The target is a DUF3243 domain-containing protein from Bacillaceae: MHGEKEIEILCDALRTYWNEHPEKNMGQLLKDLHGKYENDETFTETADQKWLHWMLENSKQRDIIEKKYRNQSQIKDLEKSIRPELIEVIRRFVD

The starting antibody Fv, with heavy chain (HC) and light chain (LC) each numbered sequentially: VH: QITLKESGPTLVKPTQTLTLTCTFSGFLFDKFFDKLSWIRQPPGKALEWLASIYSSDVKFYNPSLKSRLTVTKDTSKNQVVLTMTNMDPVDTATYYCARVSSLAFDYWGQGTLVTVSS VL: DIQMTQSPSSLSTSVGDRVTITCRASQDINKYLAWYQQKPGKAPKLLIYDATSLYSGVASRFSGSGSGTDFTFTISSLQPEDVATYFCQQYYSGLFTFGQGTKLEIK

The predicted pose of the binder on its target:
Amino acid sequence: MHGEKEIEILCDALRTYWNEHPEKNMGQLLKDLHGKYENDETFTETADQKWLHWMLENSKQRDIIEKKYRNQSQIKDLEKSIRPELIEVIRRFVD
Amino acid sequence: QITLKESGPTLVKPTQTLTLTCTFSGFLFDKFFDKLSWIRQPPGKALEWLASIYSSDVKFYNPSLKSRLTVTKDTSKNQVVLTMTNMDPVDTATYYCARVSSLAFDYWGQGTLVTVSS
Amino acid sequence: DIQMTQSPSSLSTSVGDRVTITCRASQDINKYLAWYQQKPGKAPKLLIYDATSLYSGVASRFSGSGSGTDFTFTISSLQPEDVATYFCQQYYSGLFTFGQGTKLEIK
Repeated sequence: MHGEKEIEILCDALRTYWNEHPEKNMGQLLKDLHGKYENDETFTETADQKWLHWMLENSKQRDIIEKKYRNQSQIKDLEKSIRPELIEVIRRFVD
Repeated sequence: QITLKESGPTLVKPTQTLTLTCTFSGFLFDKFFDKLSWIRQPPGKALEWLASIYSSDVKFYNPSLKSRLTVTKDTSKNQVVLTMTNMDPVDTATYYCARVSSLAFDYWGQGTLVTVSS
Repeated sequence: DIQMTQSPSSLSTSVGDRVTITCRASQDINKYLAWYQQKPGKAPKLLIYDATSLYSGVASRFSGSGSGTDFTFTISSLQPEDVATYFCQQYYSGLFTFGQGTKLEIK
């Protein structure tokens, strides 16, 4: 399950990477990245975090994304299962 | 204060598997761009990057060594573990754990010398 | 694989001299280049990141320049404590590579 911020980061990364390869369509971009890094998983089995890091590590302008999201924490499965009242306590201590 | 410390055997026989643990403190390892890496340096030679792991568990490996390397993490113990199979005397080196943020490698452990000999 | 070629391999100069070390990447790495200092028996210490940015707590006599494939590291006035080996490192891709190093000595 993805939060709005995770989707935002992924879309920004895709835009940044794609802008550096304007001659390619999206399928070609993803095929190039997947072929470079993954031998076993299919496209649909490949986690969004892999696509995110692959796009950023192959982008000349990735520092724009890194600076924008420098303090973004991973959304952990435990956070998604924690009762709402405990999540609110955690948020007050995290910042 | 951010610290990194490598631990594991200092002497390994050829063909054996090396397992090294990096224990870190002073940061949570929970941001999208948090990354820990293993780098080695043979005596008197250049540094060689081995593997990296992000907080998301996404991993990158040196292509020339990929078949021999596994990197894992246990964030509950503040540890990242490197496993390297089929050790050979040419693998004798100081092995470092290093932190990567949006900057280059800004924190390094002191390193651990691993000698591979009969 | 991005190869990093560093020159010179060694350098011997006098205190107060300007030191210049160059690093060339086999392909465009934009600004994603760092410079490290390493003293014998110690781990490397980050000096310069993003080709030109001075890392926190690093003396202002150290500087970096360049982008793309050609990069330069400069010590404006060599001090006795600067005796070390200096490395460049690319981090454009997740497949990091290092220059072979430059050993810096004082005459």

All structures and binding changes here are computed predictions, not laboratory measurements.

Should I worry that HC K31R/F32V with LC Y91H might harm binding?

Prediction: Yes, binding is expected to worsen. In the starting design, our first incumbent, HC Lys31 touches target Asn71, HC Phe32 lies against target Ile9, Gln72 and Gln74, and the LC Tyr91 backbone hydrogen-bonds to target Arg62. The mutant has no reliable pose, and no single replacement can be blamed.

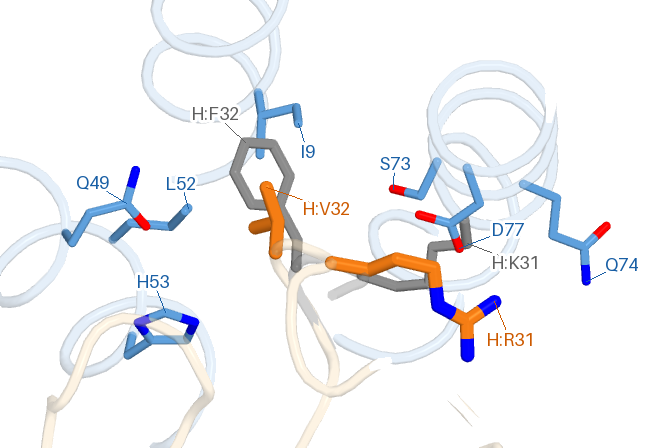
HC K31R/F32V, with old side chains gray, new ones orange, and target residues including Ile9 and Gln74 blue. Dashes in these pictures mark polar contacts in a single prediction; the description keeps to bonds found in a majority of the models.

Does HC F32G do anything to binding?

Prediction: Yes, it should weaken it greatly. The mutant's placement is uncertain, but glycine leaves no side chain to meet target Ile9, so lost hydrophobic packing is a likely cause.

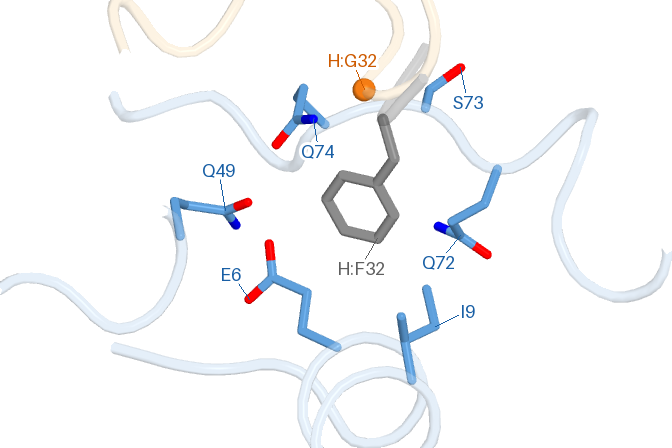
HC F32G overlaid on the incumbent's pose, near target Ile9, Gln72 and Gln74.

What is the outcome of HC F32W/Y54E with LC D28S?

Prediction: A large reduction in modelled binding. In the incumbent, HC Tyr54 hydrogen-bonds to target Glu57, and LC Asp28 pairs with target Lys60. Glutamate might repel Glu57, serine cannot form a salt bridge, and tryptophan may be too bulky, but no dependable structure tests these ideas.

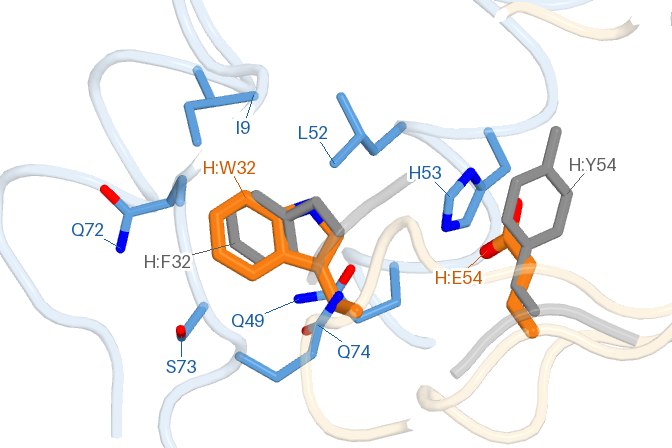
HC F32W/Y54E overlaid on the incumbent's pose, near target Ile9 and His53.

Could LC G94Y wreck binding?

Prediction: Yes, binding is predicted to fall sharply. The LC Gly94 backbone hydrogen-bonds to target Glu57. A large ring may crowd that close approach, though the mutant's contacts are unresolved.

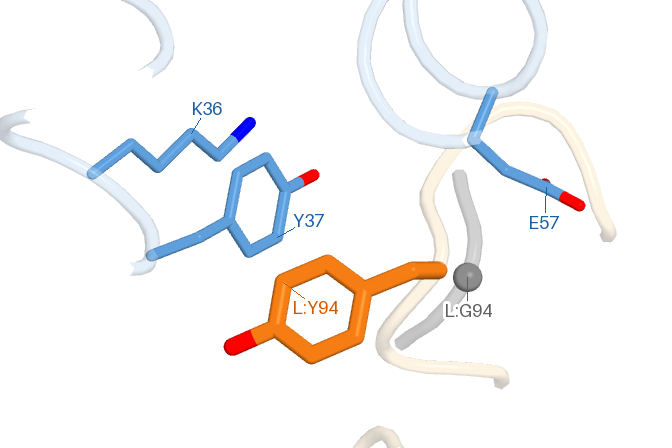
LC G94Y overlaid on the incumbent's pose, near target Lys36, Tyr37 and Glu57.

Does HC V58N affect binding at all?

Prediction: Yes, computed binding is much weaker. HC Val58 nestles against target Gln49, Lys50 and His53. The mutant cannot be placed reliably, but a polar amide probably suits this helical surface less well than valine's compact hydrocarbon.

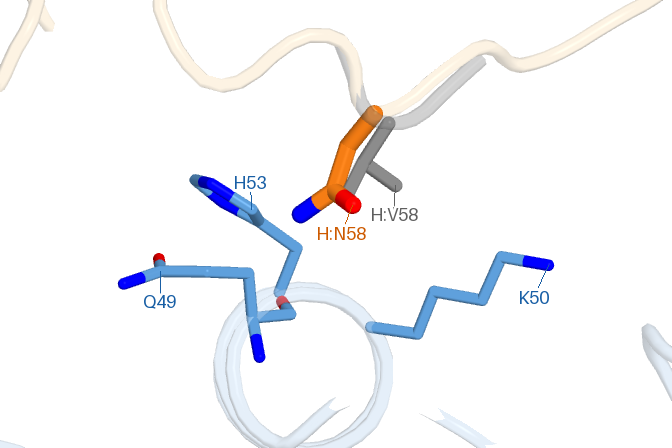
HC V58N overlaid on the incumbent's pose, near target Gln49, Lys50 and His53.

What happens to binding with LC S93K?

Prediction: A steep expected drop. LC Ser93 only grazes target Glu57 and Arg62, and the mutant lacks a trustworthy pose, so the contacts do not explain the loss.

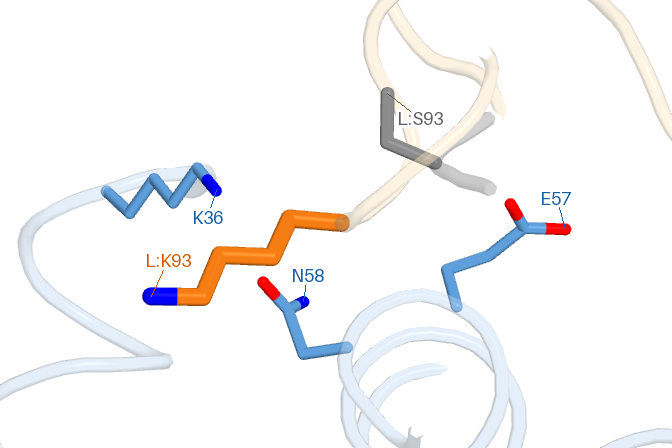
LC S93K near target Lys36, Glu57 and Asn58.

Is LC D28T/Y32L/Y91Q cause for concern?

Prediction: Yes, binding should be far worse. The replacements remove the charge facing target Lys60 and the LC Tyr32 side chain, which hydrogen-bonds to the target backbone and rests on Lys60 and Arg62. Their separate effects, and the new contacts, are unknown.

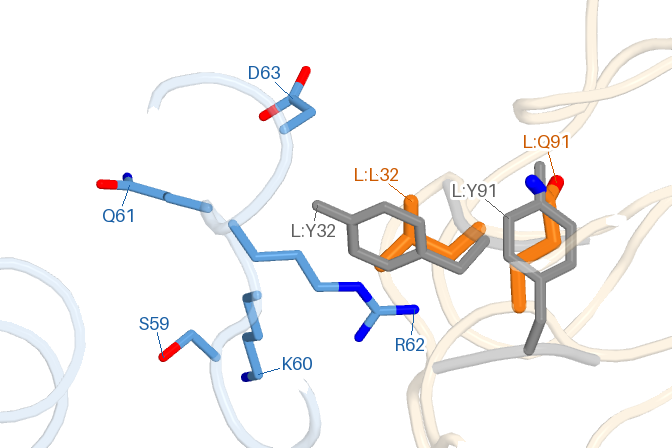
LC Y32L/Y91Q overlaid on the incumbent's pose, near target Lys60, Arg62 and Asp63.

Does HC Y54M make any difference?

Prediction: Yes, it greatly weakens predicted binding. HC Tyr54 sets its ring against target His53 and hydrogen-bonds to target Glu57. Methionine has neither ring nor hydroxyl, a plausible explanation, although the mutant's pose is unclear.

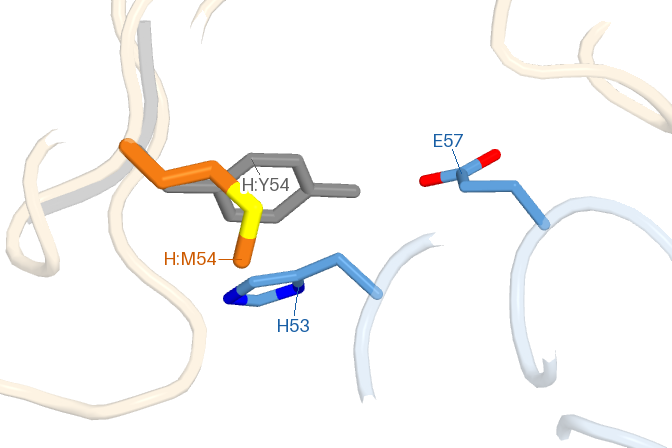
HC Y54M overlaid on the incumbent's pose, near target His53 and Glu57.

What is the binding outcome of HC K31Q?

Prediction: No meaningful shift is expected. Lysine's contact with target Asn71 gives way to a glancing touch on target Ser73, and HC Phe33 leaves target Tyr69. Neither lost contact seems essential, and the starting design remains the incumbent.

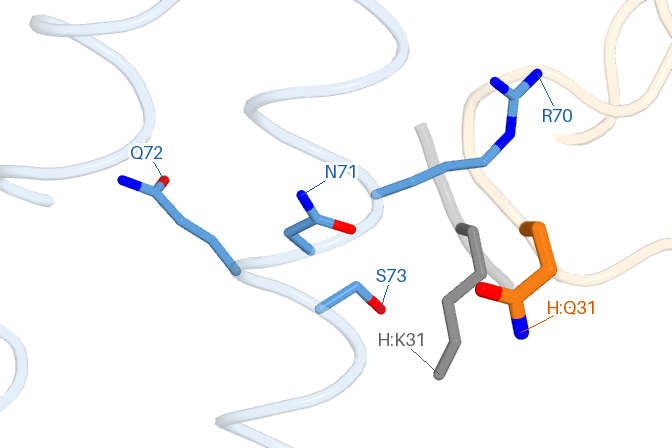
HC K31Q near target Asn71 and Ser73.

Should I worry that HC K31N might wreck binding?

Prediction: No, it is predicted to enhance it. Asparagine itself only brushes target Arg70, but that arginine trades a hydrogen bond with HC Ser102 for a salt bridge with HC Asp34. The benefit may come indirectly from this charge pairing. The mutant becomes the incumbent.

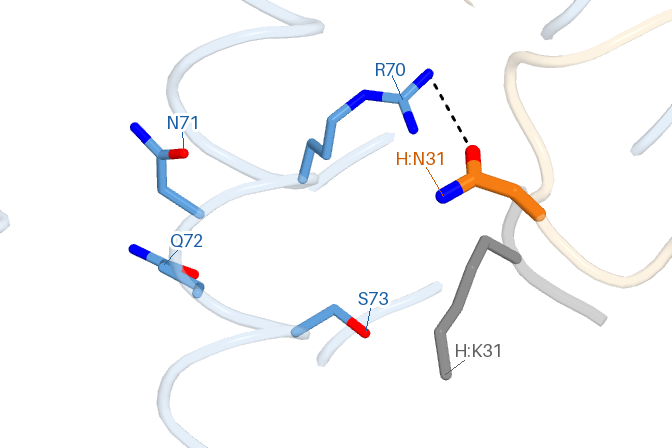
HC K31N near target Arg70 and Asn71.

Does LC Y92F do anything to binding?

Prediction: Yes, it strengthens modelled binding. LC position 92 gives up hydrogen bonds with the target's Asn58 backbone and Arg62, while its ring now lies along Asn58 as well as Ser59 and Lys60. The neighboring LC Ser93 backbone gains hydrogen bonds to target Tyr37 and Glu57, suggesting that the loop settles better without the hydroxyl. The replacement is kept.

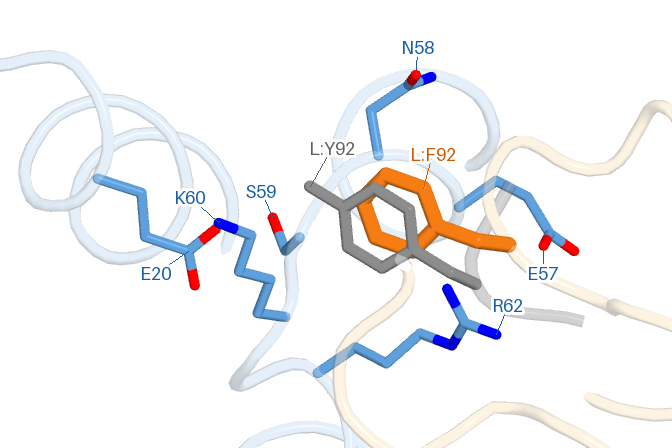
LC Y92F near target Asn58, Ser59 and Lys60.

What does HC F32I do to binding?

Prediction: It brings a computed improvement. In the current incumbent, HC Phe32 sits against target Leu52 and His53. Isoleucine instead contacts target Ser73 and Leu78 and bonds backbone to backbone with Ser73, while HC Phe33 reaches target Leu56. A medium-sized, branched hydrophobic side chain seems to fit here, and it is carried forward.

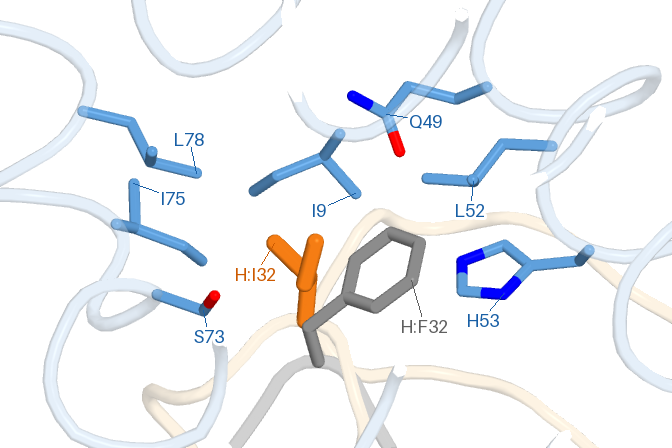
HC F32I near target Leu52, His53, Ser73 and Leu78.

Could LC L95P spoil binding?

Prediction: Yes, a large loss is expected. Leucine leans on target Tyr37, whereas proline makes no lasting contact and may distort the loop. Despite new HC contacts, the LC also loses its salt bridge to target Lys60 and packing against target Asn58 and Arg62.

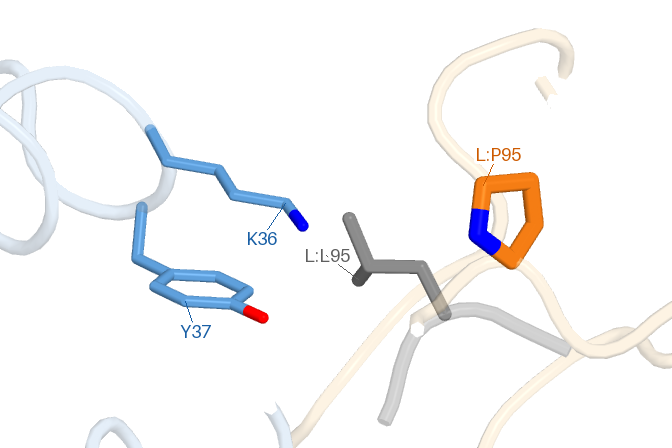
LC L95P near target Lys36 and Tyr37.

Does HC D30N/Y54F with LC Y32N change binding?

Prediction: Yes, predicted binding is far weaker. HC position 30 loses its backbone bond to target Ile75, and HC Phe54 keeps target His53 but cannot hydrogen-bond to Glu57. LC Asn32 bonds to target Arg62 but lacks tyrosine's packing and its hold on the Lys60 backbone. Any of these could contribute.

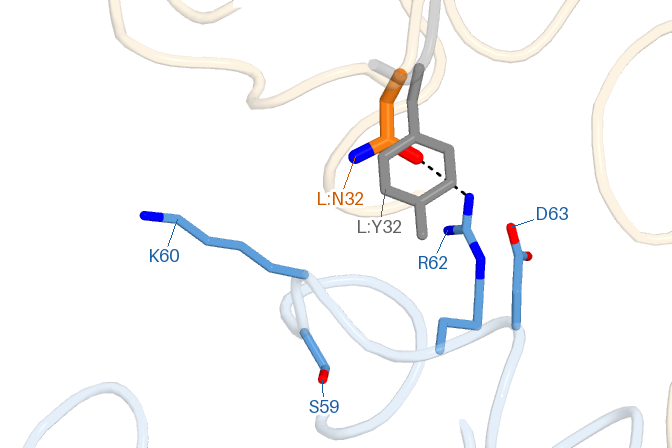
LC Y32N near target Lys60, Arg62 and Asp63.

What is the outcome of HC S56T/F105L with LC S93T?

Prediction: An improvement in expected binding. Both threonines preserve the serines' hydrogen bonds and add packing, HC Thr56 against target His53 and LC Thr93 against target Asn58. HC Ile32 also reaches target Ile9, while HC position 105 has no stable target contact before or after. The extra methyl groups may help, but the replacements share the credit and enter the incumbent together.

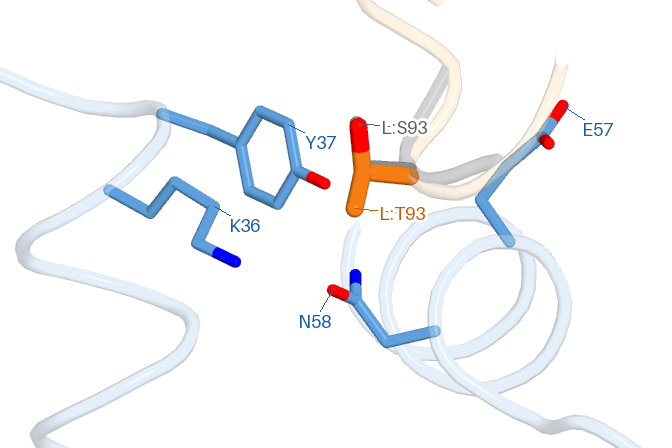
LC S93T near target Tyr37, Glu57 and Asn58.

Should I be wary of HC V58L?

Prediction: Yes, binding is predicted to worsen greatly. Leucine retains target Lys50 and His53 but misses Gln49, and HC Phe60 parts from His53. Since asparagine also fares badly, valine's shape appears to matter, beyond its hydrophobicity.

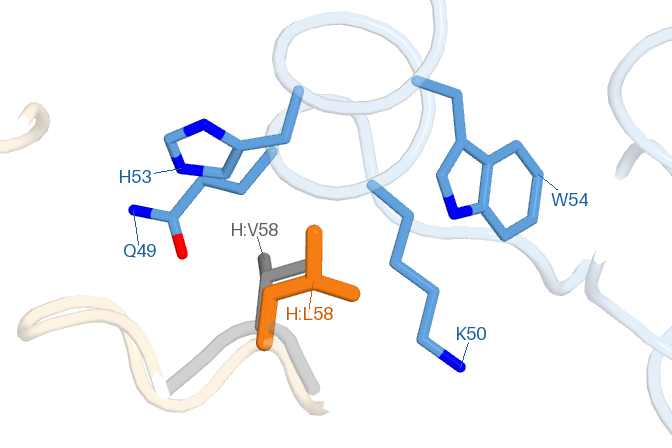
HC V58L near target Gln49, Lys50 and His53.

Does LC G94R have any effect?

Prediction: Yes, modelled binding weakens severely. Arginine touches target Glu57 but loses glycine's backbone bond to it and brings positive charge near target Lys36. The LC Asp28 salt bridge to target Lys60 also disappears. Together with the tyrosine result, this suggests little room for bulk.

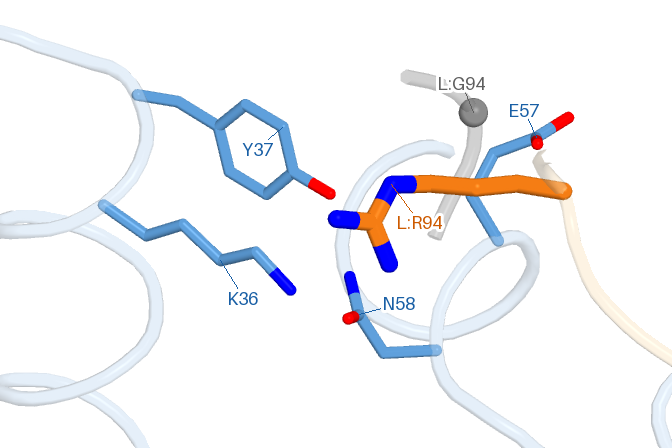
LC G94R near target Lys36 and Glu57.

What is the binding outcome of LC T93M?

Prediction: A computed reduction. Methionine keeps threonine's contacts with target Tyr37, Glu57 and Asn58, so these do not explain it, although LC Phe92 slips off target Ser59. As with lysine earlier, a long side chain may suit this loop poorly.

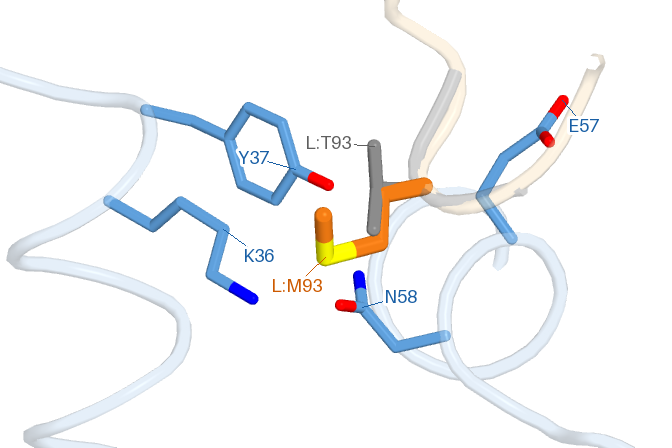
LC T93M near target Tyr37, Glu57 and Asn58.

The best design carries HC K31N/F32I/S56T/F105L and LC Y92F/S93T, and is predicted to bind far better than the start: VH: QITLKESGPTLVKPTQTLTLTCTFSGFLFDNIFDKLSWIRQPPGKALEWLASIYSTDVKFYNPSLKSRLTVTKDTSKNQVVLTMTNMDPVDTATYYCARVSSLALDYWGQGTLVTVSS VL: DIQMTQSPSSLSTSVGDRVTITCRASQDINKYLAWYQQKPGKAPKLLIYDATSLYSGVASRFSGSGSGTDFTFTISSLQPEDVATYFCQQYFTGLFTFGQGTKLEIK

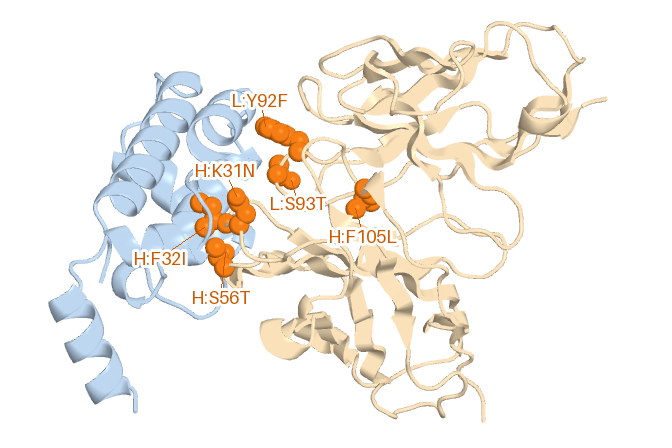
The final complex, with the target pale blue, the binder pale orange, and side chains that differ from the start as orange spheres.

Along the target helix from Gln49 to Glu57, the predictions favor a ring with a hydroxyl at HC 54 and compact valine at HC 58, supported by HC Thr56, HC Phe60 and a salt bridge from HC Lys35. Near target Ile9, Ser73 and Leu78, they favor hydrophobic isoleucine at HC 32, flanked by asparagine at HC 31 and by HC Asp34 pairing with target Arg70.

Around target Tyr37 and Glu57 to Asp63, the preferred LC has aromatic Tyr32 and Phe92, a short side chain such as threonine at 93, glycine at 94 and leucine at 95. LC Asp28 and Lys31 complement the charges of target Lys60 and Asp63.

The predictions argue against glycine at HC 32, methionine at HC 54, asparagine or leucine at HC 58, long or bulky side chains at LC 93 and 94, and proline at LC 95.